User: I'd like to learn what makes a binder better against one protein by following single changes to a design. The target is the CENP-V/GFA domain-containing protein from Bacteria, and the binder is a 93-residue minibinder.
Target sequence: MGDISGKCLCEAVQYRICGSLGPIYNCHCSKCRRWHGAAFRTRASFKREQFSWLSGADNLSSYASSDNVTRYFCSTCGSPLISTYKDHPDVLGIALGGLEGDISGRPQAHLFTDSKASWHQITDDLPQHSGWPGTESAVRKTVD
Starting binder sequence: SREIERIKEETIRKMVELAREVLRNGGKPSEEIVRRFKRVLRRGYERLIEEAGDEWEKAARKLVYDMWMHHPHEALVFVEAMREVFNEQRRRQ

Modelled complex:
Amino acid sequence: MGDISGKCLCEAVQYRICGSLGPIYNCHCSKCRRWHGAAFRTRASFKREQFSWLSGADNLSSYASSDNVTRYFCSTCGSPLISTYKDHPDVLGIALGGLEGDISGRPQAHLFTDSKASWHQITDDLPQHSGWPGTESAVRKTVD
Amino acid sequence: SREIERIKEETIRKMVELAREVLRNGGKPSEEIVRRFKRVLRRGYERLIEEAGDEWEKAARKLVYDMWMHHPHEALVFVEAMREVFNEQRRRQ
Repeated sequence: MGDISGKCLCEAVQYRICGSLGPIYNCHCSKCRRWHGAAFRTRASFKREQFSWLSGADNLSSYASSDNVTRYFCSTCGSPLISTYKDHPDVLGIALGGLEGDISGRPQAHLFTDSKASWHQITDDLPQHSGWPGTESAVRKTVD
Repeated sequence: SREIERIKEETIRKMVELAREVLRNGGKPSEEIVRRFKRVLRRGYERLIEEAGDEWEKAARKLVYDMWMHHPHEALVFVEAMREVFNEQRRRQ
């Protein structure tokens, strides 16, 4: 059946994603690092229609971190859950840390590595991009 | 503008068609498919320049962002081609 499930730390919020995720990325942007308290956010995108709250949909808080991005988290335990996009209301982002069980996808790249935490070293051979690939001007490893 | 949005949508549709041809067959895109992809994207950027003038770069960045948001598997196929065409067009301006 290919369903993916997940939950917050306190388990009050639980969700399901039907079908497959988009590509998985490790995002090193400063907002992702601050939101997760971590070196990077491992995340994937998928269509809103794939997503269902199984329980705890009324136990969410949100924060609009930019004009486009709103971040949702559990009101009780603070676990990051999904992100929404004003410019693309049919797309959701998901933090992989809350997923249950294994999934077939694996991280495909590191994004926003110009904002990478200085205390973290990337040790894999995955491609590294300074932003969304395809219109970046900087080639690599510059701060800005 | 409505015309800029139409140009972006038409360009993305053609890019997605080429990417899906590659994905159906597996593996990496051939040099011929990469050339076809670049031709599509160059034409899209040329149309954005005609319509948006100095604002073409902003529209081009939004086109690529929209591609990633709605068609991320397809965008992965042509990352280097997208980068090459964008930088090529910027140098010509």
How does the starting design sit on the target?

Model: It is modelled as using two neighboring helices, the third and fourth. On helix 3, W68 rests against the target's Y25, W132 and P133, and its side chain hydrogen-bonds to the backbone of P133. Close by, Y65 hydrogen-bonds to the target's N68 and touches W132, while D66 and H70 both reach the target's H88. R61 and V64 meet the loop around the target's T135. On helix 4, P72, H73 and L76 lie near the target's P23, and F86 and R90 reach T135 and S137. All of this, contacts and effects alike, comes from predicted structures scored by computer at the interface; nothing here is a laboratory measurement.

User: Start with helix 4. What about an H to A substitution at position 73? The histidine touches the target's G22 and P23.

Model: This mutant is predicted to bind more weakly, so the starting design remains the parent sequence. A73 keeps no steady contact with the target. The likely reason is size: alanine's side chain is too small to replace the histidine ring against G22 and P23.

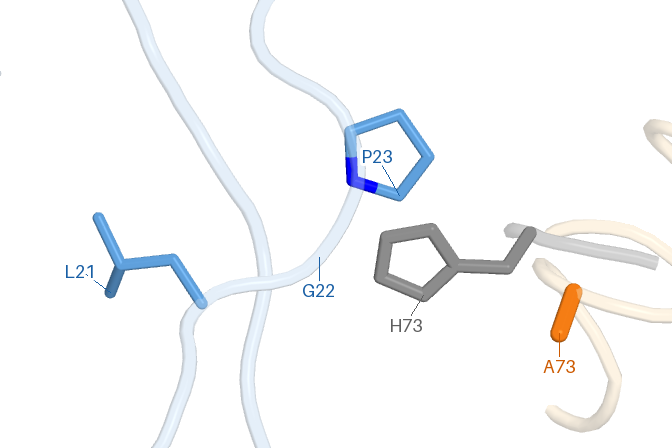
H73A on the binder, with the old side chain in gray, the new one in orange and the target's L21, G22 and P23 in blue. Only one of the repeated predictions is pictured each time, with dashes for its possible hydrogen bonds; the text follows the consensus of the predictions, so the two can differ.

User: Now helix 3. Y65 hydrogen-bonds to the target's N68 and lies against its W132. What does Y to R at position 65 do?

Model: It is computed to be unfavorable, and the parent sequence is unchanged. R65 still touches the target's W132, and the binder's M69 now reaches W132 too, but the hydrogen bond to N68 is gone. A plausible reading is that a charged side chain suits the surface of W132 less well than tyrosine's aromatic ring.

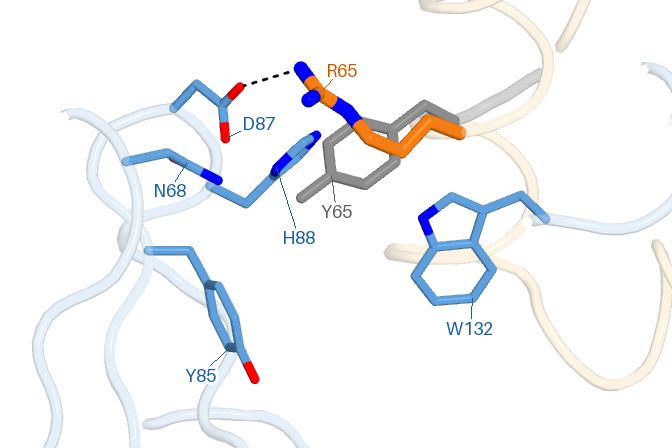
Y65R on the binder, with the target's N68, Y85, D87, H88 and W132.

User: V64 sits against the target's G134 and T135. Would a larger nonpolar residue work, with V to F at position 64?

Model: The phenylalanine mutant is predicted to bind more weakly than its parent, and it is not carried forward. F64 touches the same two target residues, G134 and T135, so the list of contacts does not account for the loss. Size is a possible cause, since phenylalanine is much bulkier than valine.

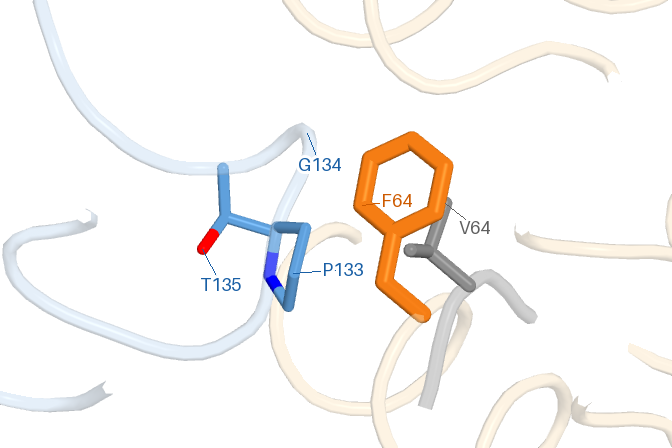
V64F on the binder, with the target's P133, G134 and T135.

User: H70 hydrogen-bonds to the target's H88 and rests against it. What if that position becomes acidic, H to E?

Model: This substitution is computed to be strongly favorable, and the mutant becomes the new parent sequence. E70 keeps both contacts with the target's H88 and adds a salt bridge with the target's K47. Opposite charges attract, so the glutamate probably gains from having a lysine within reach. The change has costs elsewhere: the binder's H73 no longer touches P23, and R83 loses its salt bridge with the target's E136. The prediction still comes out far ahead.

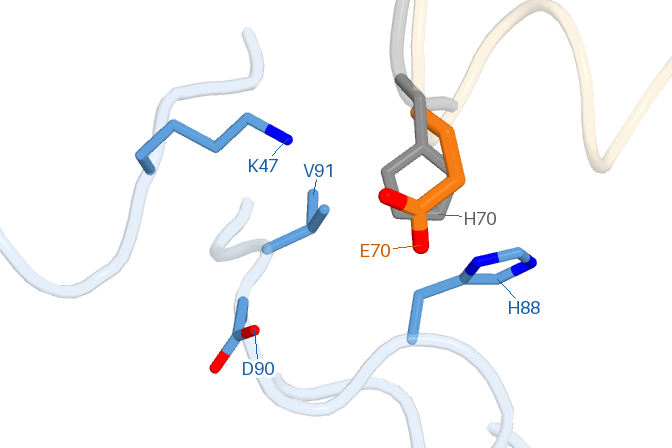
H70E on the binder, with the target's K47, H88, D90 and V91.

User: With E70 in place, return to position 64, where the valine meets the target's G134 and T135. How does V to I fare?

Model: It makes no real difference in the prediction, so the parent sequence stays with valine. I64 keeps its contact with the target's T135 but not the one with G134. Isoleucine is nonpolar like valine and only slightly larger, which may be why it is tolerated.

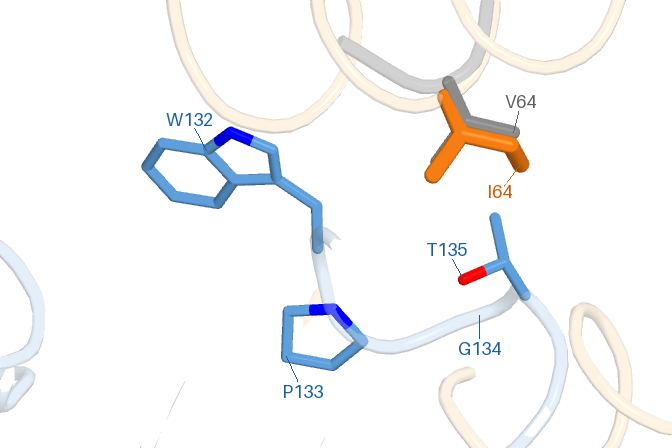
V64I on the binder, with the target's W132, P133, G134 and T135.

User: Further along helix 4, F86 lies against the target's T135. What does F to Y at position 86 do?

Model: The mutant is computed to be about level with its parent, and phenylalanine is kept. Y86 makes the same contact with the target's T135. Tyrosine is also aromatic and of similar size, so the added hydroxyl group seems to bring neither a clear gain nor a clear cost.

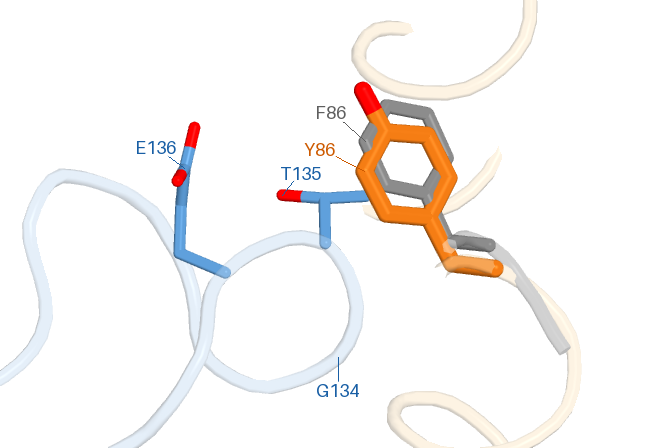
F86Y on the binder, with the target's G134, T135 and E136.

User: P72 is at the start of the helix 4 contacts and touches the target's P23. What about P to G at position 72, which removes the side chain altogether?

Model: The glycine mutant is predicted to bind more tightly, and it becomes the parent sequence, now carrying both E70 and G72. G72 itself has only a marginal contact with the target's P23. Its neighbor changes more: H73 regains its contact with P23 and its side chain hydrogen-bonds to the backbone of the target's L21. M69, on the other hand, loses contact with the target's V91. Perhaps the smaller residue at 72 leaves H73 freer to settle, though that is an inference.

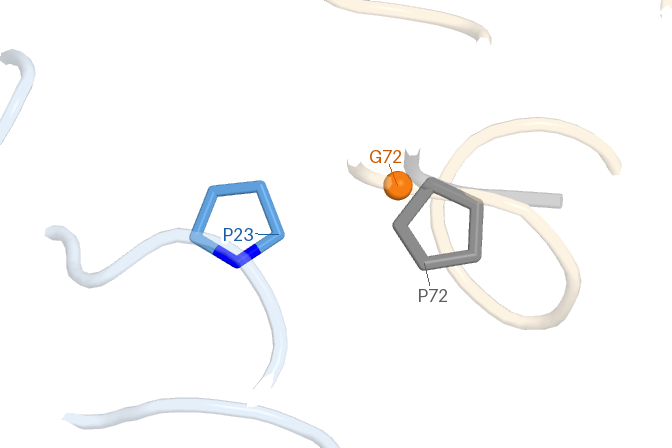
P72G on the binder, with the target's P23.

User: Back to F86 and its contact with the target's T135. What if the aromatic ring is replaced by a flexible chain, F to M?

Model: The effect is computed to be neutral, so F86 stays in the parent sequence. M86 has only slight contact with the target's G134 and T135. Two binder neighbors gain hydrogen bonds to the target's backbone, N87 to S137 and R90 to T135. Those gains may offset the weaker contact at 86, but the prediction cannot separate the two.

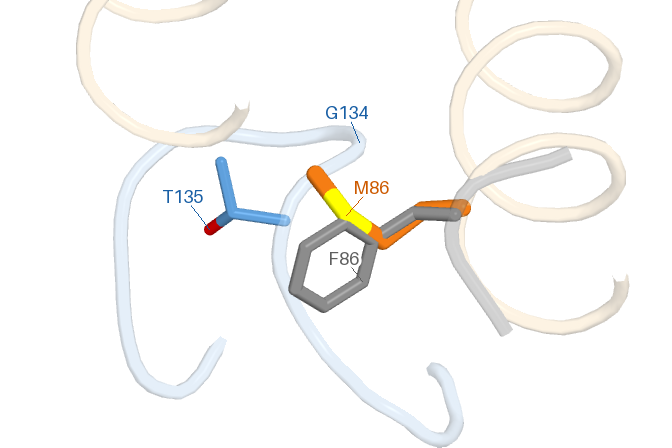
F86M on the binder, with the target's G134 and T135.

User: D66 hydrogen-bonds to the target's H88 and rests against it. What happens with D to V at position 66?

Model: The mutant is predicted to bind more weakly, and the parent sequence keeps its aspartate. V66 still touches the target's H88, but the hydrogen bond is lost, as valine's nonpolar side chain cannot form one. That probably contributes. Other contacts shift as well: the binder's K62 loses a salt bridge with the target's D87, V79 leaves P133, and Y65 gains contact with H88.

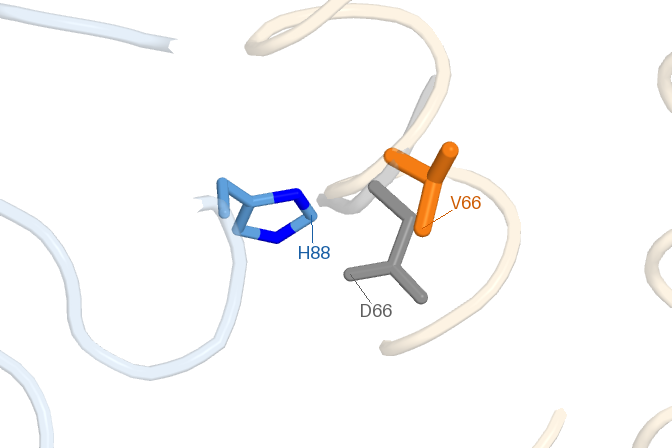
D66V on the binder, with the target's H88.

User: N87 has only a glancing contact with the target's E136 and S137. Would a large aromatic residue there, N to W, find more to hold?

Model: It does find more, yet the mutant is predicted to bind about as tightly as its parent, so N87 remains. W87 lies against the target's E136 and S137 and hydrogen-bonds to the backbone of E136, and the binder's V64 regains contact with G134. Why these additions bring no predicted benefit is not clear from the contacts.

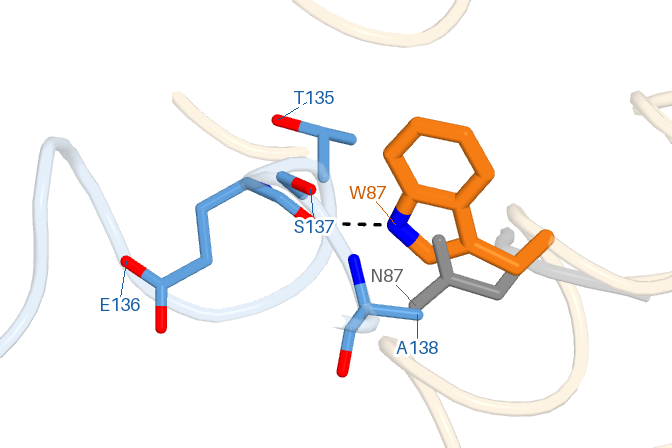
N87W on the binder, with the target's T135, E136, S137 and A138.

User: W68 touches the target's Y25, W132 and P133, and hydrogen-bonds to the backbone of P133. What does W to G at position 68 do?

Model: This is computed to be severely unfavorable, and the parent sequence keeps W68. The mutant is not placed on the target with any confidence, so there are no new contacts to interpret. Glycine has no side chain to fill the tryptophan's place, and losing that large aromatic surface is the likely cause.

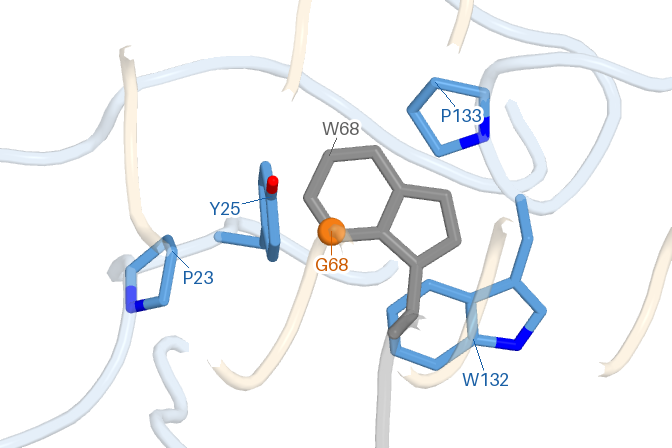
W68G on the binder, with the mutant laid onto the earlier design's pose and the target's P23, Y25, W132 and P133 drawn.

User: Position 86 again, where the phenylalanine meets the target's T135. How about F to H, a smaller and more polar ring?

Model: No meaningful change is predicted, and the parent sequence stands. H86 keeps the contact with the target's T135. Tyrosine, methionine and histidine have all come out level here, which suggests that this position is not demanding about its side chain.

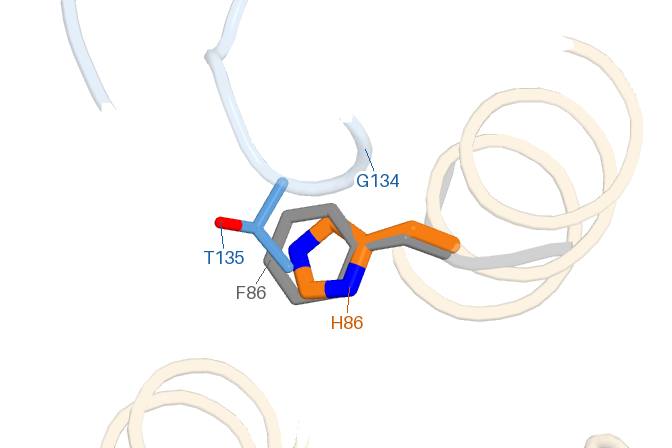
F86H on the binder, with the target's G134 and T135.

User: L76 rests against the target's P23. Does a bigger nonpolar side chain help, with L to F at position 76?

Model: It is computed to be unfavorable, so L76 stays. F76 no longer touches the target's P23 and lies against Q108 instead. The larger, rigid ring probably does not fit where the leucine does, and so the nonpolar contact with the proline is given up.

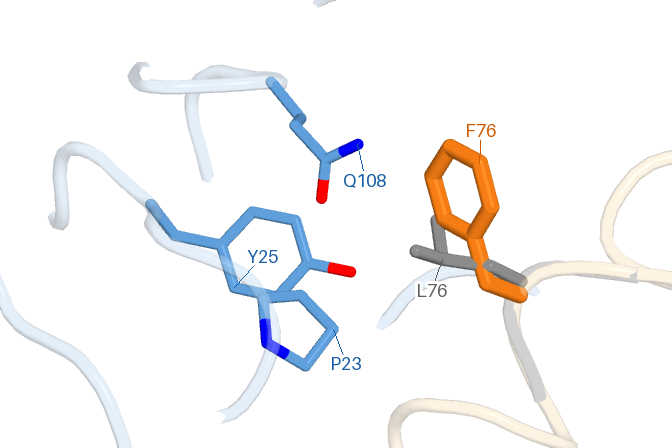
L76F on the binder, with the target's P23, Y25 and Q108.

User: Near the end of helix 4, R90 hydrogen-bonds to the target's S137. What if R becomes T at position 90?

Model: The mutant is predicted to bind about as well as the parent sequence, which is retained. T90 has no steady contact with the target; its side chain is much shorter than arginine's. Losing the hydrogen bond to S137 at so little predicted cost suggests that it adds little.

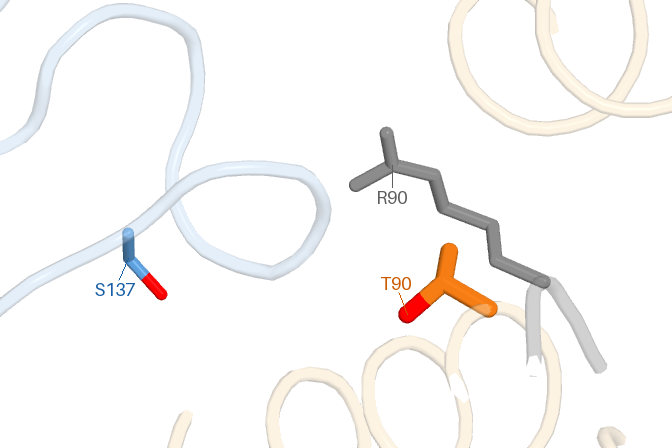
R90T on the binder, with the target's S137.

User: F to Y at position 86 was level before P72 was replaced. With G72 now in the parent sequence, and F86 still against the target's T135, does the same substitution behave differently?

Model: It is again computed to be neutral, so phenylalanine remains. Y86 touches the target's T135 as before. This time the binder's R61 loses its hydrogen bond to the backbone of T135, but the overall prediction hardly moves. The tolerance at 86 therefore holds in both parents.

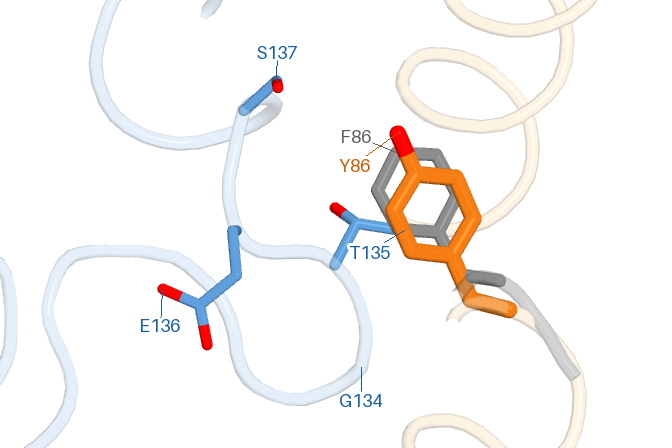
F86Y on the binder carrying G72, with the target's G134, T135, E136 and S137.

User: Phenylalanine and isoleucine have been tried at position 64. In the current parent, V64 touches the target's T135. What about a long charged residue, V to R?

Model: This mutant is predicted to bind far more weakly, and the parent sequence is unchanged. R64 only grazes the target's P133, G134 and T135. Around it, R61 loses both its hydrogen bond and its contact with T135, and F86 leaves T135 too, while R83 gains contact with G134. A long, charged side chain is probably a poor replacement for a compact nonpolar one here.

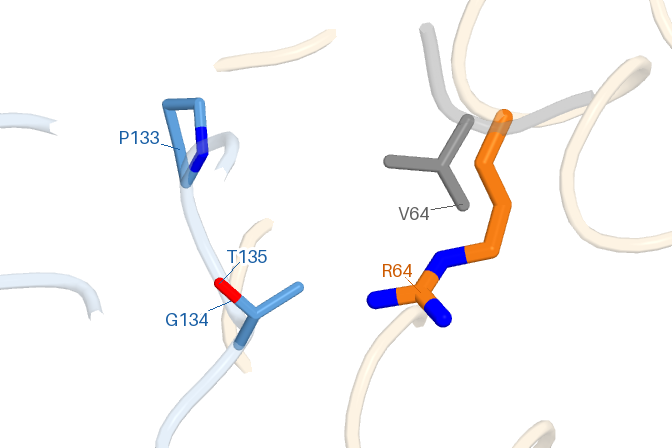
V64R on the binder, with the target's P133, G134 and T135.

User: N87 could also go smaller. Its contact with the target's E136 and S137 is slight, so what does N to S at position 87 do?

Model: Very little: the mutant is predicted to be on a par with its parent, and N87 is kept. S87 has no steady contact with the target. Since the asparagine had so little contact to lose, the flat result is unsurprising.

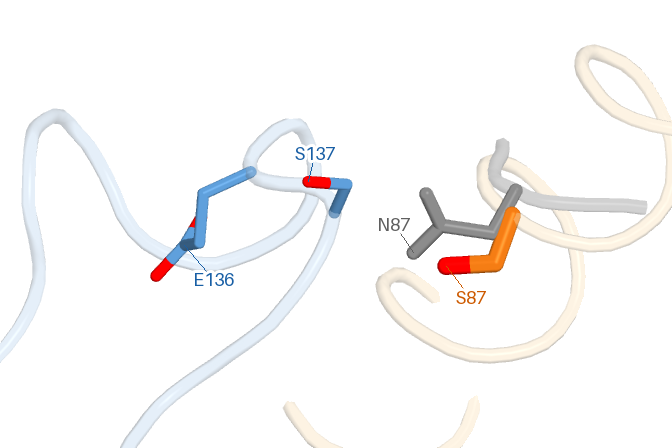
N87S on the binder, with the target's E136 and S137.

User: Arginine was tried at position 65 in the starting design. In the current parent, Y65 still hydrogen-bonds to the target's N68 and touches W132. How does a nonpolar replacement, Y to I, do?

Model: It is computed to be about neutral, and the parent sequence keeps Y65. I65 stays against the target's W132 but cannot hydrogen-bond to N68, and E70 loses its hydrogen bond to H88. Arginine gave up the N68 bond as well and fared worse, so that bond alone does not explain the difference. Charge near W132 is a likelier factor, although the two substitutions were made in different parents.

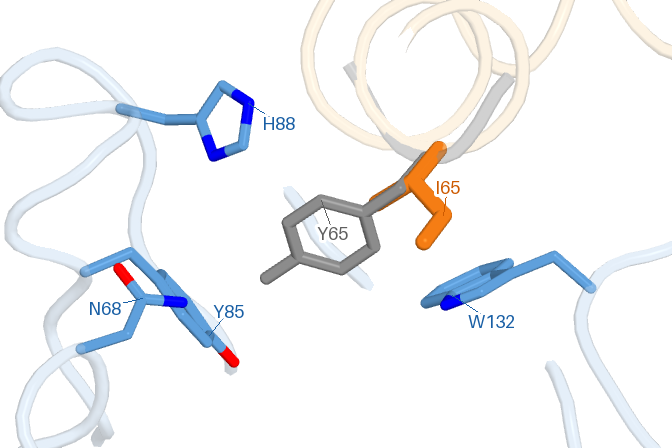
Y65I on the binder, with the target's N68, Y85, H88 and W132.

User: Finally for position 70: E70 forms a salt bridge with the target's K47, its backbone also hydrogen-bonds to K47, and its side chain hydrogen-bonds to H88 and rests against it. What about E to W?

Model: The tryptophan mutant is predicted to bind far more weakly, so E70 remains. W70 still touches the target's H88 and gains a hydrogen bond to D90, and the binder's V64 regains G134, but both links to K47 are gone. Tryptophan carries no negative charge to pair with the lysine, which is the probable reason.

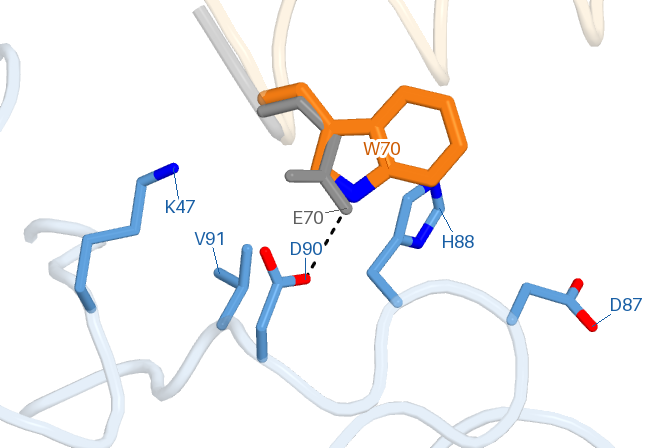
E70W on the binder, with the target's K47, D87, H88, D90 and V91.

User: Which design comes out best overall, and how does it differ from the start?

Model: The best is the parent sequence carrying H to E at position 70 and P to G at position 72. It is predicted to bind far more tightly than the starting design, and its modelled interface is a confident one.
Final binder sequence: SREIERIKEETIRKMVELAREVLRNGGKPSEEIVRRFKRVLRRGYERLIEEAGDEWEKAARKLVYDMWMEHGHEALVFVEAMREVFNEQRRRQ

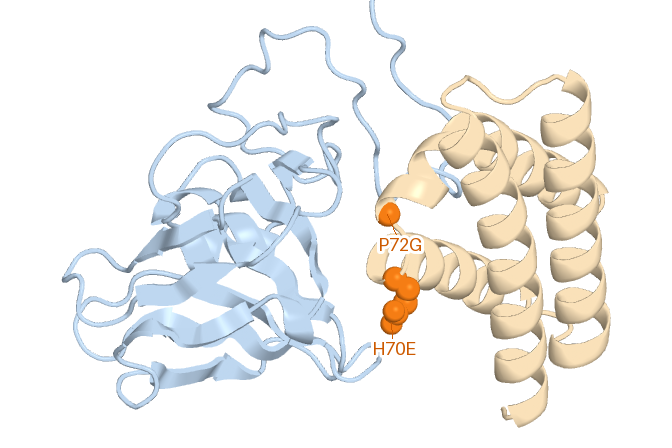
The whole final complex, with the target in pale blue, the binder in pale orange and the side chains that differ from the start, at positions 70 and 72, as orange spheres.

User: So what does this target want from a binder?

Model: The predictions favor an acidic residue at position 70, facing the target's K47 and H88. Glutamate is computed to be far better there than either histidine or tryptophan. They also favor a large aromatic residue at 68, against Y25, W132 and P133, though only glycine was tried in its place, so other aromatics remain untested. At 66, a polar side chain that can hydrogen-bond to H88 looks better than a nonpolar one.

Around the target's P23, the predictions favor leucine at 76 and histidine at 73, with glycine rather than proline at 72. The gain at 72 came with new contacts from H73, so it may be indirect. Near G134 and T135, position 64 suits a compact nonpolar residue: valine and isoleucine are level, phenylalanine is worse and arginine much worse. At 65, tyrosine and isoleucine both serve against W132, while arginine does not.

Positions 86, 87 and 90 are forgiving, so changes there are expected to matter little. What to avoid is losing the negative charge at 70, emptying position 68, or placing bulk or charge at 64. Extra contacts are not a reliable guide either: tryptophan at 87 gains several with no predicted benefit. Whether any of these designs really binds is still unknown.